User: Which surface of the target does this antibody Fv cover? The target is a putative pterin-4-alpha-carbinolamine dehydratase from the Terrabacteria group.

Target: MSDLAREHCREYPPGTPTLGEDEAAELHRQVPGWDREGVRALRREFSFDDFNAAFGLVARVALLCEAESHHPEIELAWGRAAFRTWTHTARGLSRNDFILAAKIDLLAPA

Starting Fv: VH: EVQLQQSGAELVRAGSSVKMSCKASGYDITESYTNWVKQRPGQGLEWIGYIAPREGIIKYNEKFKGKTTLTVDKSSSTAYMQLRSLTSEDSAVYFCARAGYDDDDEFGDYWGQGTTLTVSS VL: DIQMTQTTSSLSASLGDRVTISCRASQDIDGYLNWYQQKPDGTVKLLIYYTDKLASGVPSRFSGSGSGTDYSLTISNLEQEDIATYFCQQLYSTPYTFGGGTKLEIK

A model of the two together, with the target as the first chain:
């Protein structure tokens, strides 16, 4: 569905500019289930019936993040998994964050 | 004040190993990218690799993979580069450099003074 | 590997001049290009990052421009302290290769 989910994260060096608001808004339309904090980060929370279901998503996302070399902040609690992604070298959003968000959406239950 | 202080000149025999240090002050070395650069006399700059502890990433120029090992020791705020199986082609000045933002949100980098390595046969 | 070419290896100019140093990449590097200054004593400092952004503490007489494969560093109102060798570096993909350098001398 999302063309972003077919892309791969790339390396961004220190000093990479943050995405502009217009570009971030355009990419955000491809991951509408995520909350966007301006150009600083994307965040999404998923709810589950128990701890094991939440952990299952976290485990799959962890493997994805290692494959893409791009890692979100992860919160795991009973019945809840939340992900917040941003790019340290850009000090905010890069295309990587939208790519990762799209891939996480494919891993999550419908 | 950000400073990078590199270890002193080294004279070593071919076939041996050397480990150079790059002591950082004025910033958290684990939150920054530390690059290493080689410069042979009369030649340009050659990127060796970087270590980014926060990201869990070490990248090497393929030319130096197997030759070099990059590490960081947080407790001493020191980055290290080890070169092994030294040859005369390893004789050079080696720089460490830190790129990042300061507390005033301005981007810059800081280079150490360089460590001269001379490899004798 | 991306090749970075600085075709001018050295140049001379007078105090107060405007000098432009060129750098060409073997492929599009999307603006991921830095400029460095190496003084005769060997010290190196970053001047420009991401094509045209001034690094901390760098005088505004330094400026950068370019896109795609072609990039330039411009030094306006040349000063004695600008005697140095200038290197470009691409940061689009590893290995982060440098150009061969352009040595600037003042007449």
């Amino acid at each position: 569905m999302s063309d972003l989910a077919r892309e791969h994260c790339r390396e961004y060096p220190p000093g990479t500019p943050t995405l502009g608001e217009d570009e971030a808004a355009e990419l955000h339309r491809q991951v509408p289930g995520w909350d966007r904090e301006g150009v600083r980060a994307l965040r999404r929370e998923f709810s589950f019936d128990d701890f094991n279901a939440a952990f299952g998503l976290v485990a799959r996302v962890a493997l994805l993040c290692e494959a893409e070399s791009h890692h979100p902040e992860i919160e795991l609690a009973w019945g809840r998994a939340a992900f917040r992604t941003w790019t340290h070298t850009a000090r905010g959003l890069s295309r990587n964050d939208f790519i990762l968000a799209a891939k996480i959406d494919l891993l999550a239950p419908a | 004040e950000v400073q990078l202080q590199q270890s002193g000149a080294e004279l070593v025999r071919a076939g041996s190993s050397v480990k150079m240090s790059c002591k950082a002050s004025g910033y958290d070395i684990t939150e920054s990218y530390t690059n290493w650069v080689k410069q042979r006399p009369g030649q340009g700059l050659e990127w060796i690799g970087y270590i980014a502890p926060r990201e869990g990433i070490i990248k090497y120029n393929e030319k130096f993979k197997g030759k070099t090992t990059l590490t960081v020791d947080k407790s001493s705020s020191t980055a290290y580069m080890q070169l092994r199986s030294l040859t005369s082609e390893d004789s050079a000045v080696y720089f460490c450099a830190r790129a990042g933002y300061d507390d005033d949100d301005e981007f810059g980098d800081y280079w150490g003074q360089g460590t001269t390595l001379t490899v004798s046969s | 590997d991306i090749q970075m070419t600085q075709t001018t290896s050295s140049l001379s100019a007078s105090l107060g001049d405007r000098v432009t140093i060129s750098c060409r990449a073997s492929q599009d590097i999307d603006g991921y290009l830095n400029w460095y200054q190496q003084k005769p004593d060997g010290t190196v400092k970053l001047l420009i990052y991401y094509t045209d952004k001034l690094a901390s503490g760098v005088p505004s007489r330094f400026s950068g421009s370019g896109s795609g494969t072609d990039y330039s560093l411009t030094i306006s109102n040349l000063e004695q302290e600008d005697i140095a060798t200038y290197f470009c570096q691409q940061l689009y993909s590893t290995p982060y290769t440098f150009g061969g350098g352009t040595k600037l001398e003042i007449k």

Expert: It covers a proline-rich target loop from Arg10 to Pro17, together with helical His88 and Thr89 and nearby Arg91. Numbering runs sequentially along each chain, without an antibody scheme. All structures and binding effects here are computed, so they are plausible estimates rather than measurements. Each variant is built on and compared with the best design so far, called the template.

User: Heavy-chain Glu55 grazes target His88, and heavy-chain Phe107 rests on target Pro14 and Gly15. Mutating Glu55 to Phe and Phe107 to Leu would impair predicted recognition. True?

Expert: Not true; predicted recognition stays steady, and the template is unchanged. Phe55 lies against His88 and Leu107 keeps the loop contacts. Heavy-chain Tyr101 gains hydrogen bonds to the target backbone at Gly15 and Thr89, while heavy-chain Arg54 leaves His88, so gains and losses may cancel.

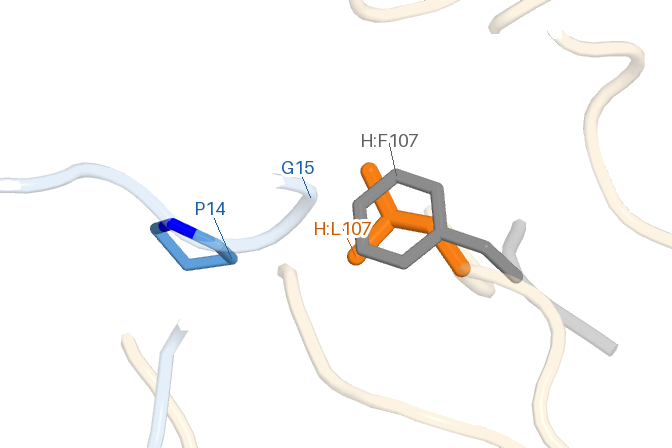
Heavy-chain Phe107 to Leu beside target Pro14 and Gly15, with the old side chain gray, the new one orange and target residues blue. Here and below, any dashes link polar atoms that lie close in one sampled model; the text follows the consensus of the predictions, so the two can differ.

User: Heavy-chain Asp109 has no stable target contact. Any predicted binding penalty from Asp109 to Glu?

Expert: None; it's a predicted bonus, and this variant becomes the template. Glu109 makes no stable contact either, so the contacts don't explain the gain.

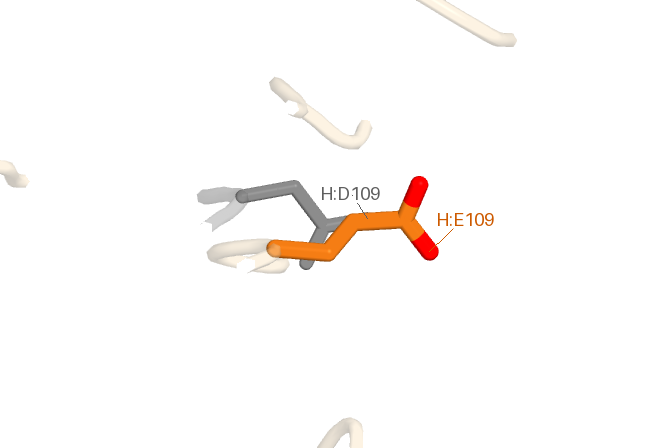
Heavy-chain Asp109 to Glu, with no target residue near enough to draw.

User: Heavy-chain Phe107 covers target Pro14 and Gly15, and light-chain Tyr50 meets target Pro17. After Phe107 to Ile and Tyr50 to His, is the binder expected to attach better?

Expert: No, it is expected to attach far less well. No reliable binding arrangement emerges. Branched isoleucine and the smaller, more polar histidine may fit the prolines poorly, but their effects can't be separated.

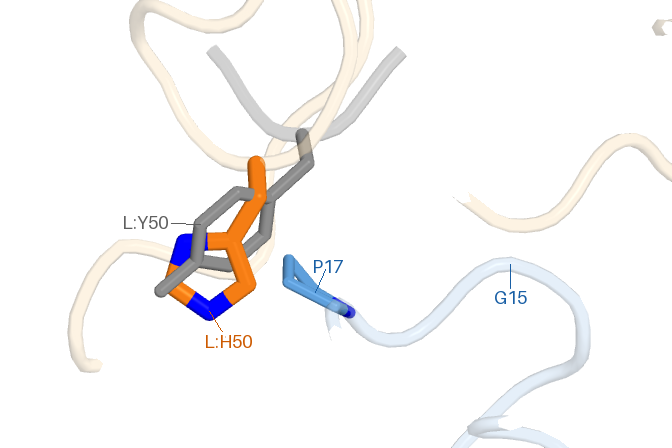
Light-chain Tyr50 to His near target Gly15 and Pro17.

User: Heavy-chain Tyr101 leans on target Arg91, and light-chain Tyr50 on target Pro17. Tyr101 to Gly with Tyr50 to Gln would impair modelled recognition. True?

Expert: True, modelled recognition is severely impaired. The Fv can't be placed with confidence. Aromatic rings offer broad faces to arginine and proline, and removing both probably costs too much packing.

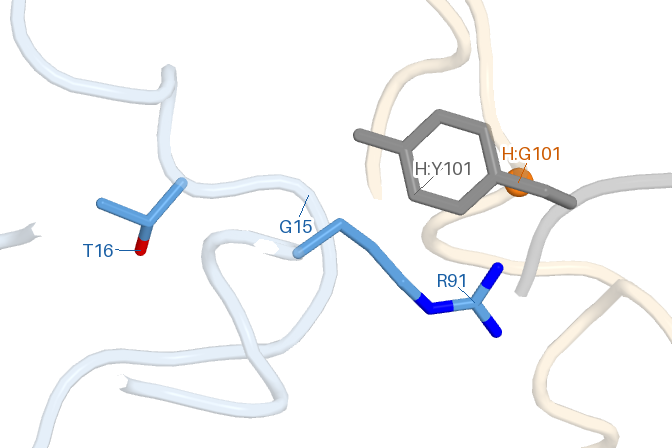
Heavy-chain Tyr101 to Gly with target Gly15, Thr16 and Arg91.

User: Heavy-chain Ala99 and Phe107 both touch target Pro14, and Phe107 also meets Gly15. Any computed penalty from Ala99 to Leu with Phe107 to Asp?

Expert: Yes, a large computed penalty. The complex is too uncertain to read contacts from. Leucine may crowd Pro14, while aspartate would put a charge against a nonpolar patch.

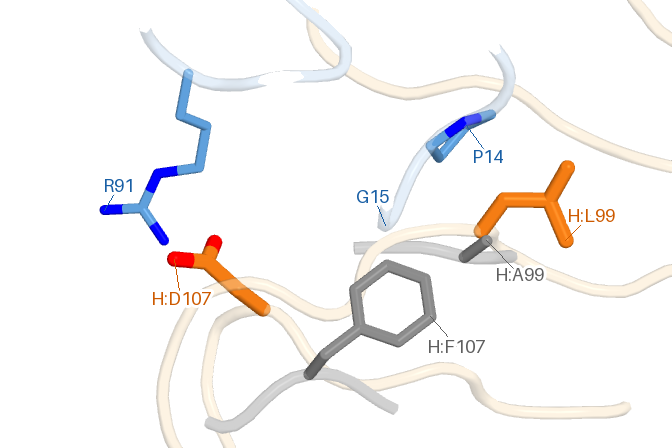
Heavy-chain Ala99 to Leu and Phe107 to Asp with target Pro14, Gly15 and Arg91.

User: Heavy-chain Tyr50 lies against target Glu11 and hydrogen-bonds to it. Does Tyr50 to Gly improve predicted attachment?

Expert: No, the binder is predicted to attach less well. Gly50 has no lasting contact, although heavy-chain Glu55 settles against target His88. The likely cost is losing the ring and hydroxyl that hold Glu11.

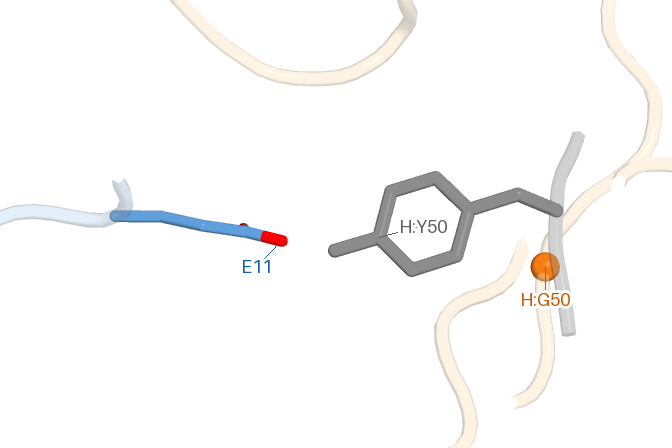
Heavy-chain Tyr50 to Gly beside target Glu11.

User: Heavy-chain Ala99 touches target Pro14. Ala99 to Val would impair predicted recognition. True?

Expert: Not true; predicted recognition holds steady, and the template keeps alanine. Valine also touches Pro14, suggesting room for a little more bulk but no reward for it.

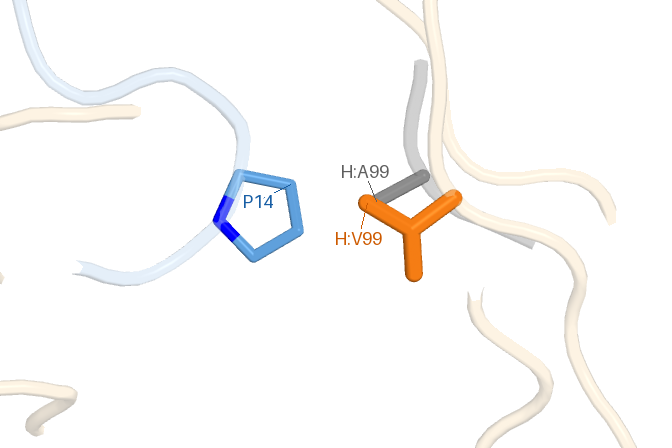
Heavy-chain Ala99 to Val beside target Pro14.

User: Heavy-chain Tyr101 rests against target Arg91, which forms a salt bridge with heavy-chain Asp105. Any expected penalty from Tyr101 to Asp with Asp105 to Glu?

Expert: Yes, a steep penalty is expected. There is no dependable pose. Extra negative charge apparently can't replace a ring against Arg91, though lengthening the salt-bridge partner may also hurt.

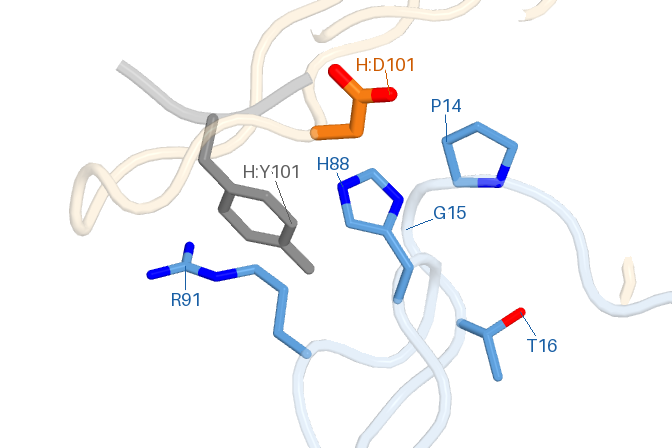
Heavy-chain Tyr101 to Asp with target Pro14, Gly15, Thr16, His88 and Arg91.

User: Light-chain Tyr50 touches target Pro17, while light-chain Tyr92 lies along target Arg10 and shares a backbone hydrogen bond with it. After Tyr50 to Asn and Tyr92 to Lys, is modelled attachment better?

Expert: No, modelled attachment is weaker. Asn50 hydrogen-bonds to the backbone of target Gly15, but Lys92 brings a positive charge close to Arg10. Light-chain Tyr32 and Tyr49 also lose target Thr16 and Gly15, respectively. Repulsion and looser packing may both contribute.

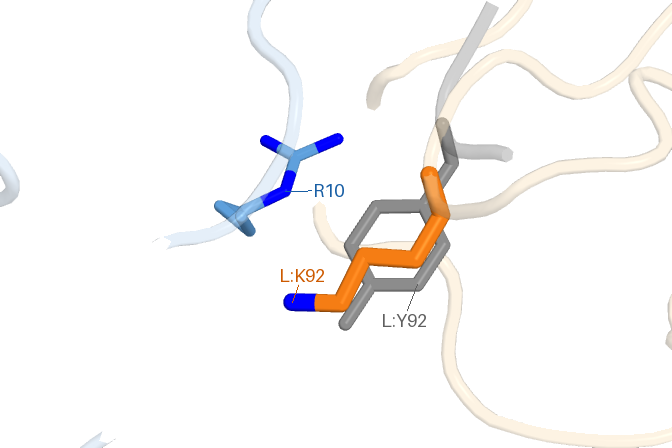
Light-chain Tyr92 to Lys beside target Arg10.

User: Neither heavy-chain Ser32 nor light-chain Ser93 consistently touches the target. Ser32 to Tyr with Ser93 to Asp would impair computed recognition. True?

Expert: True, computed recognition is impaired. Neither new residue makes a stable contact, and heavy-chain Asp105 adds packing against target Arg91, so the contacts leave the loss unexplained.

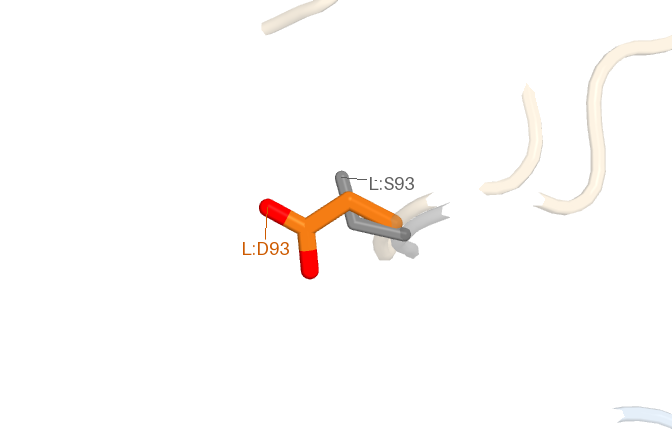
Light-chain Ser93 to Asp, with no target residue within drawing range.

User: Heavy-chain Ala99 meets target Pro14, while light-chain Gly31 has no regular target partner. Any predicted penalty from Ala99 to Pro with Gly31 to Lys?

Expert: None; the prediction is a bonus, and both mutations join the template. Pro99 keeps the Pro14 contact, Lys31 finds no steady partner, and light-chain Lys53 now reaches target Pro17. Proline might stiffen the base of its binding loop, but either mutation could be responsible.

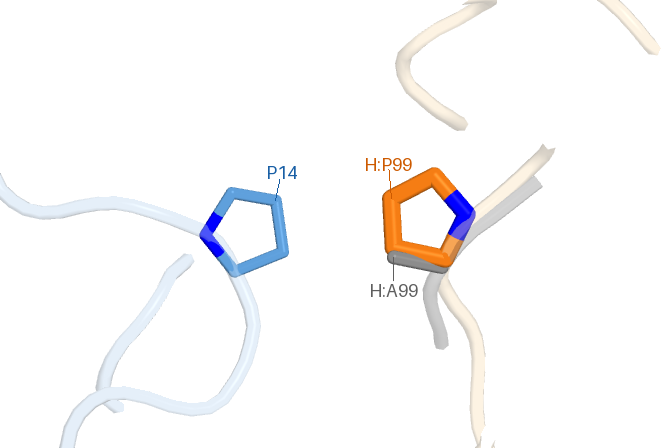
Heavy-chain Ala99 to Pro beside target Pro14.

User: Heavy-chain Tyr101 contacts target Arg91, and heavy-chain Phe107 contacts target Pro14 and Gly15. After Tyr101 to Asp and Phe107 to Leu, is the binder predicted to attach better?

Expert: No, predicted attachment is far poorer. No trustworthy pose is found. Since Leu107 is tolerated in the first variant, replacing the Tyr101 ring is the likelier cause.

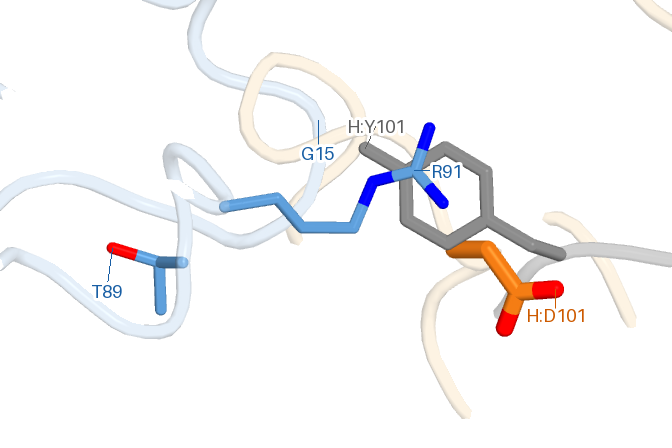
Heavy-chain Tyr101 to Asp with target Gly15, Thr89 and Arg91.

User: Light-chain Tyr32 nestles against target Tyr12, Pro13 and Thr16. Tyr32 to Asp would impair modelled recognition. True?

Expert: True, and the modelled loss is large. Asp32 forms a salt bridge with target Arg10, and the Fv shifts. The heavy chain gains contacts with target Pro14 and Gly15, but loses contacts with His88 and Thr89 and its Tyr50 hydrogen bond to target Glu11. The light-chain ring probably keeps the whole interface aligned in a way the new charge pair can't.

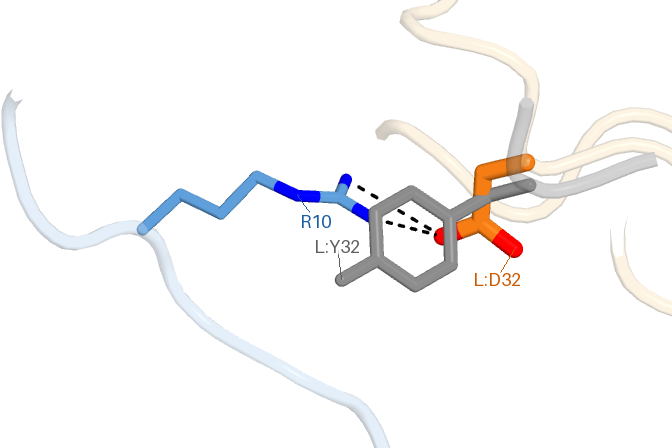
Light-chain Tyr32 to Asp beside target Arg10.

User: Heavy-chain Glu31 brushes target His88, and light-chain Tyr96 hydrogen-bonds to target Glu11. Any computed penalty from Glu31 to Trp with Tyr96 to Gly?

Expert: Yes, a severe computed penalty. The pose moves, with Trp31 only skimming target Arg91 and Gly96 skimming target Pro13. Despite some new packing, heavy-chain Tyr50 loses its hydrogen bond to Glu11, heavy-chain Arg54 leaves His88, and the salt bridge to Arg91 breaks. Losing Tyr96 plausibly unseats Glu11, though the tryptophan may contribute.

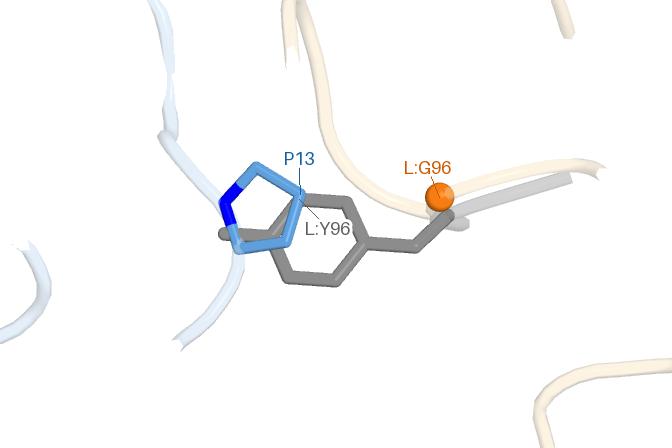
Light-chain Tyr96 to Gly beside target Pro13.

User: Heavy-chain Arg54 rests on target His88, and heavy-chain Ile57 has no stable contact. After Arg54 to Phe and Ile57 to Lys, is the binder expected to attach better?

Expert: Yes, it is expected to attach better, and this becomes the template. Phe54 stays against His88, while Lys57 just reaches target Ser69. Ring packing or the new polar side chain could help; this pair alone can't say which.

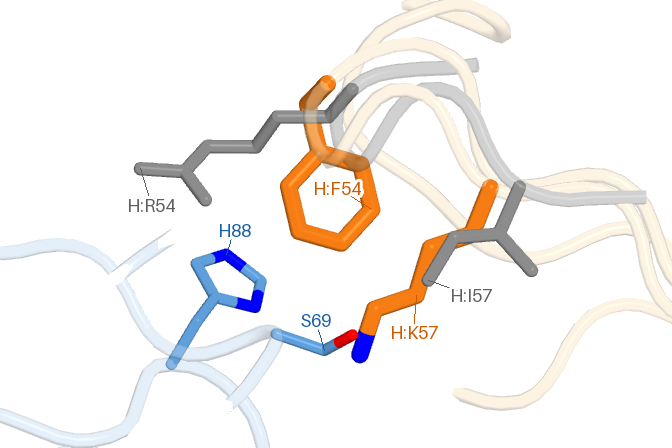
Heavy-chain Arg54 to Phe and Ile57 to Lys with target Ser69 and His88.

User: Heavy-chain Phe54 now lies on target His88. Phe54 to Gly would impair predicted recognition. True?

Expert: Not true; predicted recognition is about the same, and the template stands. Gly54 has no steady contact, and light-chain Lys53 leaves target Pro17. Neither lost contact seems to matter much.

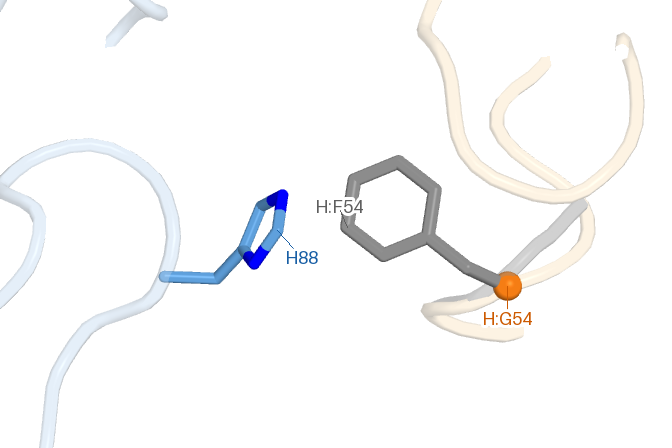
Heavy-chain Phe54 to Gly beside target His88.

User: Heavy-chain Phe107 covers target Pro14 and Gly15, and light-chain Tyr96 hydrogen-bonds to target Glu11. Any modelled penalty from Phe107 to Leu with Tyr96 to Phe?

Expert: Yes, a modelled penalty. Leu107 keeps only Pro14, Phe96 scarcely meets Glu11, and light-chain Lys53 loses target Pro17. Given the earlier tolerance of leucine, the missing hydroxyl is the stronger suspect: phenylalanine can't donate that hydrogen bond.

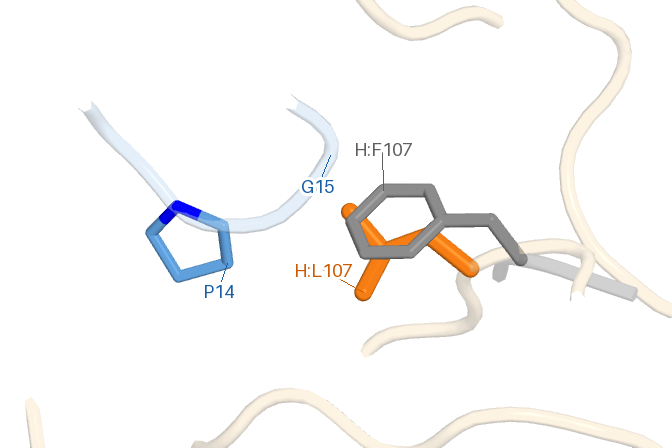
Heavy-chain Phe107 to Leu with target Pro14 and Gly15.

User: Heavy-chain Phe54 contacts target His88. Does the reversal, Phe54 to Arg, improve computed attachment?

Expert: No, computed attachment is about as before, so the template keeps Phe54. Arginine also rests on His88. With position 54 so tolerant, heavy-chain Lys57 probably accounts for the earlier paired gain, although its faint contact hardly explains why.

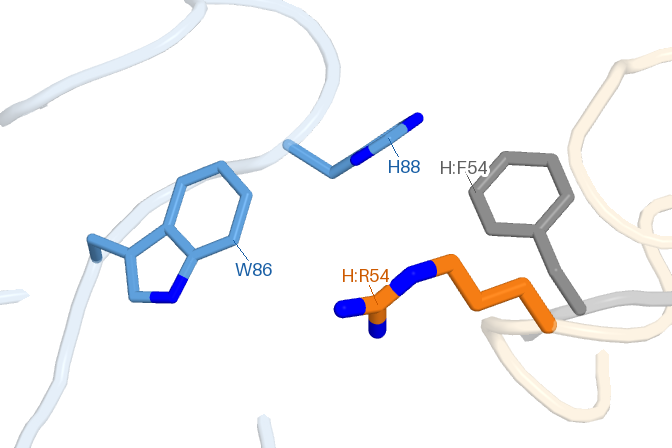
Heavy-chain Phe54 to Arg with target Trp86 and His88.

User: Which design comes out best overall?

Expert: The one carrying heavy-chain Arg54 to Phe, Ile57 to Lys, Ala99 to Pro and Asp109 to Glu, plus light-chain Gly31 to Lys. It is predicted to bind far better than the start. Its confidently modelled interface also includes a salt bridge from heavy-chain Lys59 to target Glu11.

Final Fv: VH: EVQLQQSGAELVRAGSSVKMSCKASGYDITESYTNWVKQRPGQGLEWIGYIAPFEGKIKYNEKFKGKTTLTVDKSSSTAYMQLRSLTSEDSAVYFCARPGYDDDDEFGEYWGQGTTLTVSS VL: DIQMTQTTSSLSASLGDRVTISCRASQDIDKYLNWYQQKPDGTVKLLIYYTDKLASGVPSRFSGSGSGTDYSLTISNLEQEDIATYFCQQLYSTPYTFGGGTKLEIK

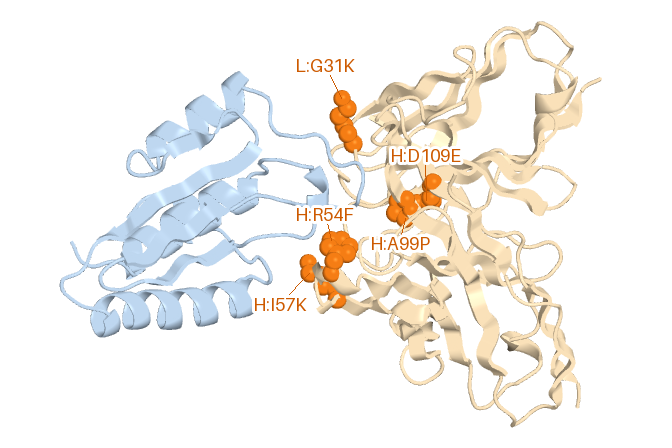
The whole final complex, with the target pale blue, the binder pale orange and side chains that differ from the start as orange spheres.

User: What does this target want from a binder?

Expert: The predictions favor rings and nonpolar surfaces around its proline-rich loop: light-chain Tyr32 on target Tyr12, Pro13 and Thr16, light-chain Tyr50 on target Pro17, and heavy-chain Phe107, or possibly leucine, on target Pro14 and Gly15. A compact nonpolar residue suits heavy-chain position 99.

They also favor tyrosines at the target's charged residues. Target Glu11 takes hydrogen bonds from heavy-chain Tyr50 and light-chain Tyr96, target Arg10 lies along light-chain Tyr92, and target Arg91 pairs with heavy-chain Tyr101 and acidic Asp105. Single mutations support light-chain Tyr32 and heavy-chain Tyr50; the case for the other aromatics rests on paired changes.

The predictions disfavor swapping these rings for glycine or aspartate, or placing a positive charge beside target Arg10. Heavy-chain position 54 is permissive, and the predicted gains come from changes around the aromatic core that leave it intact.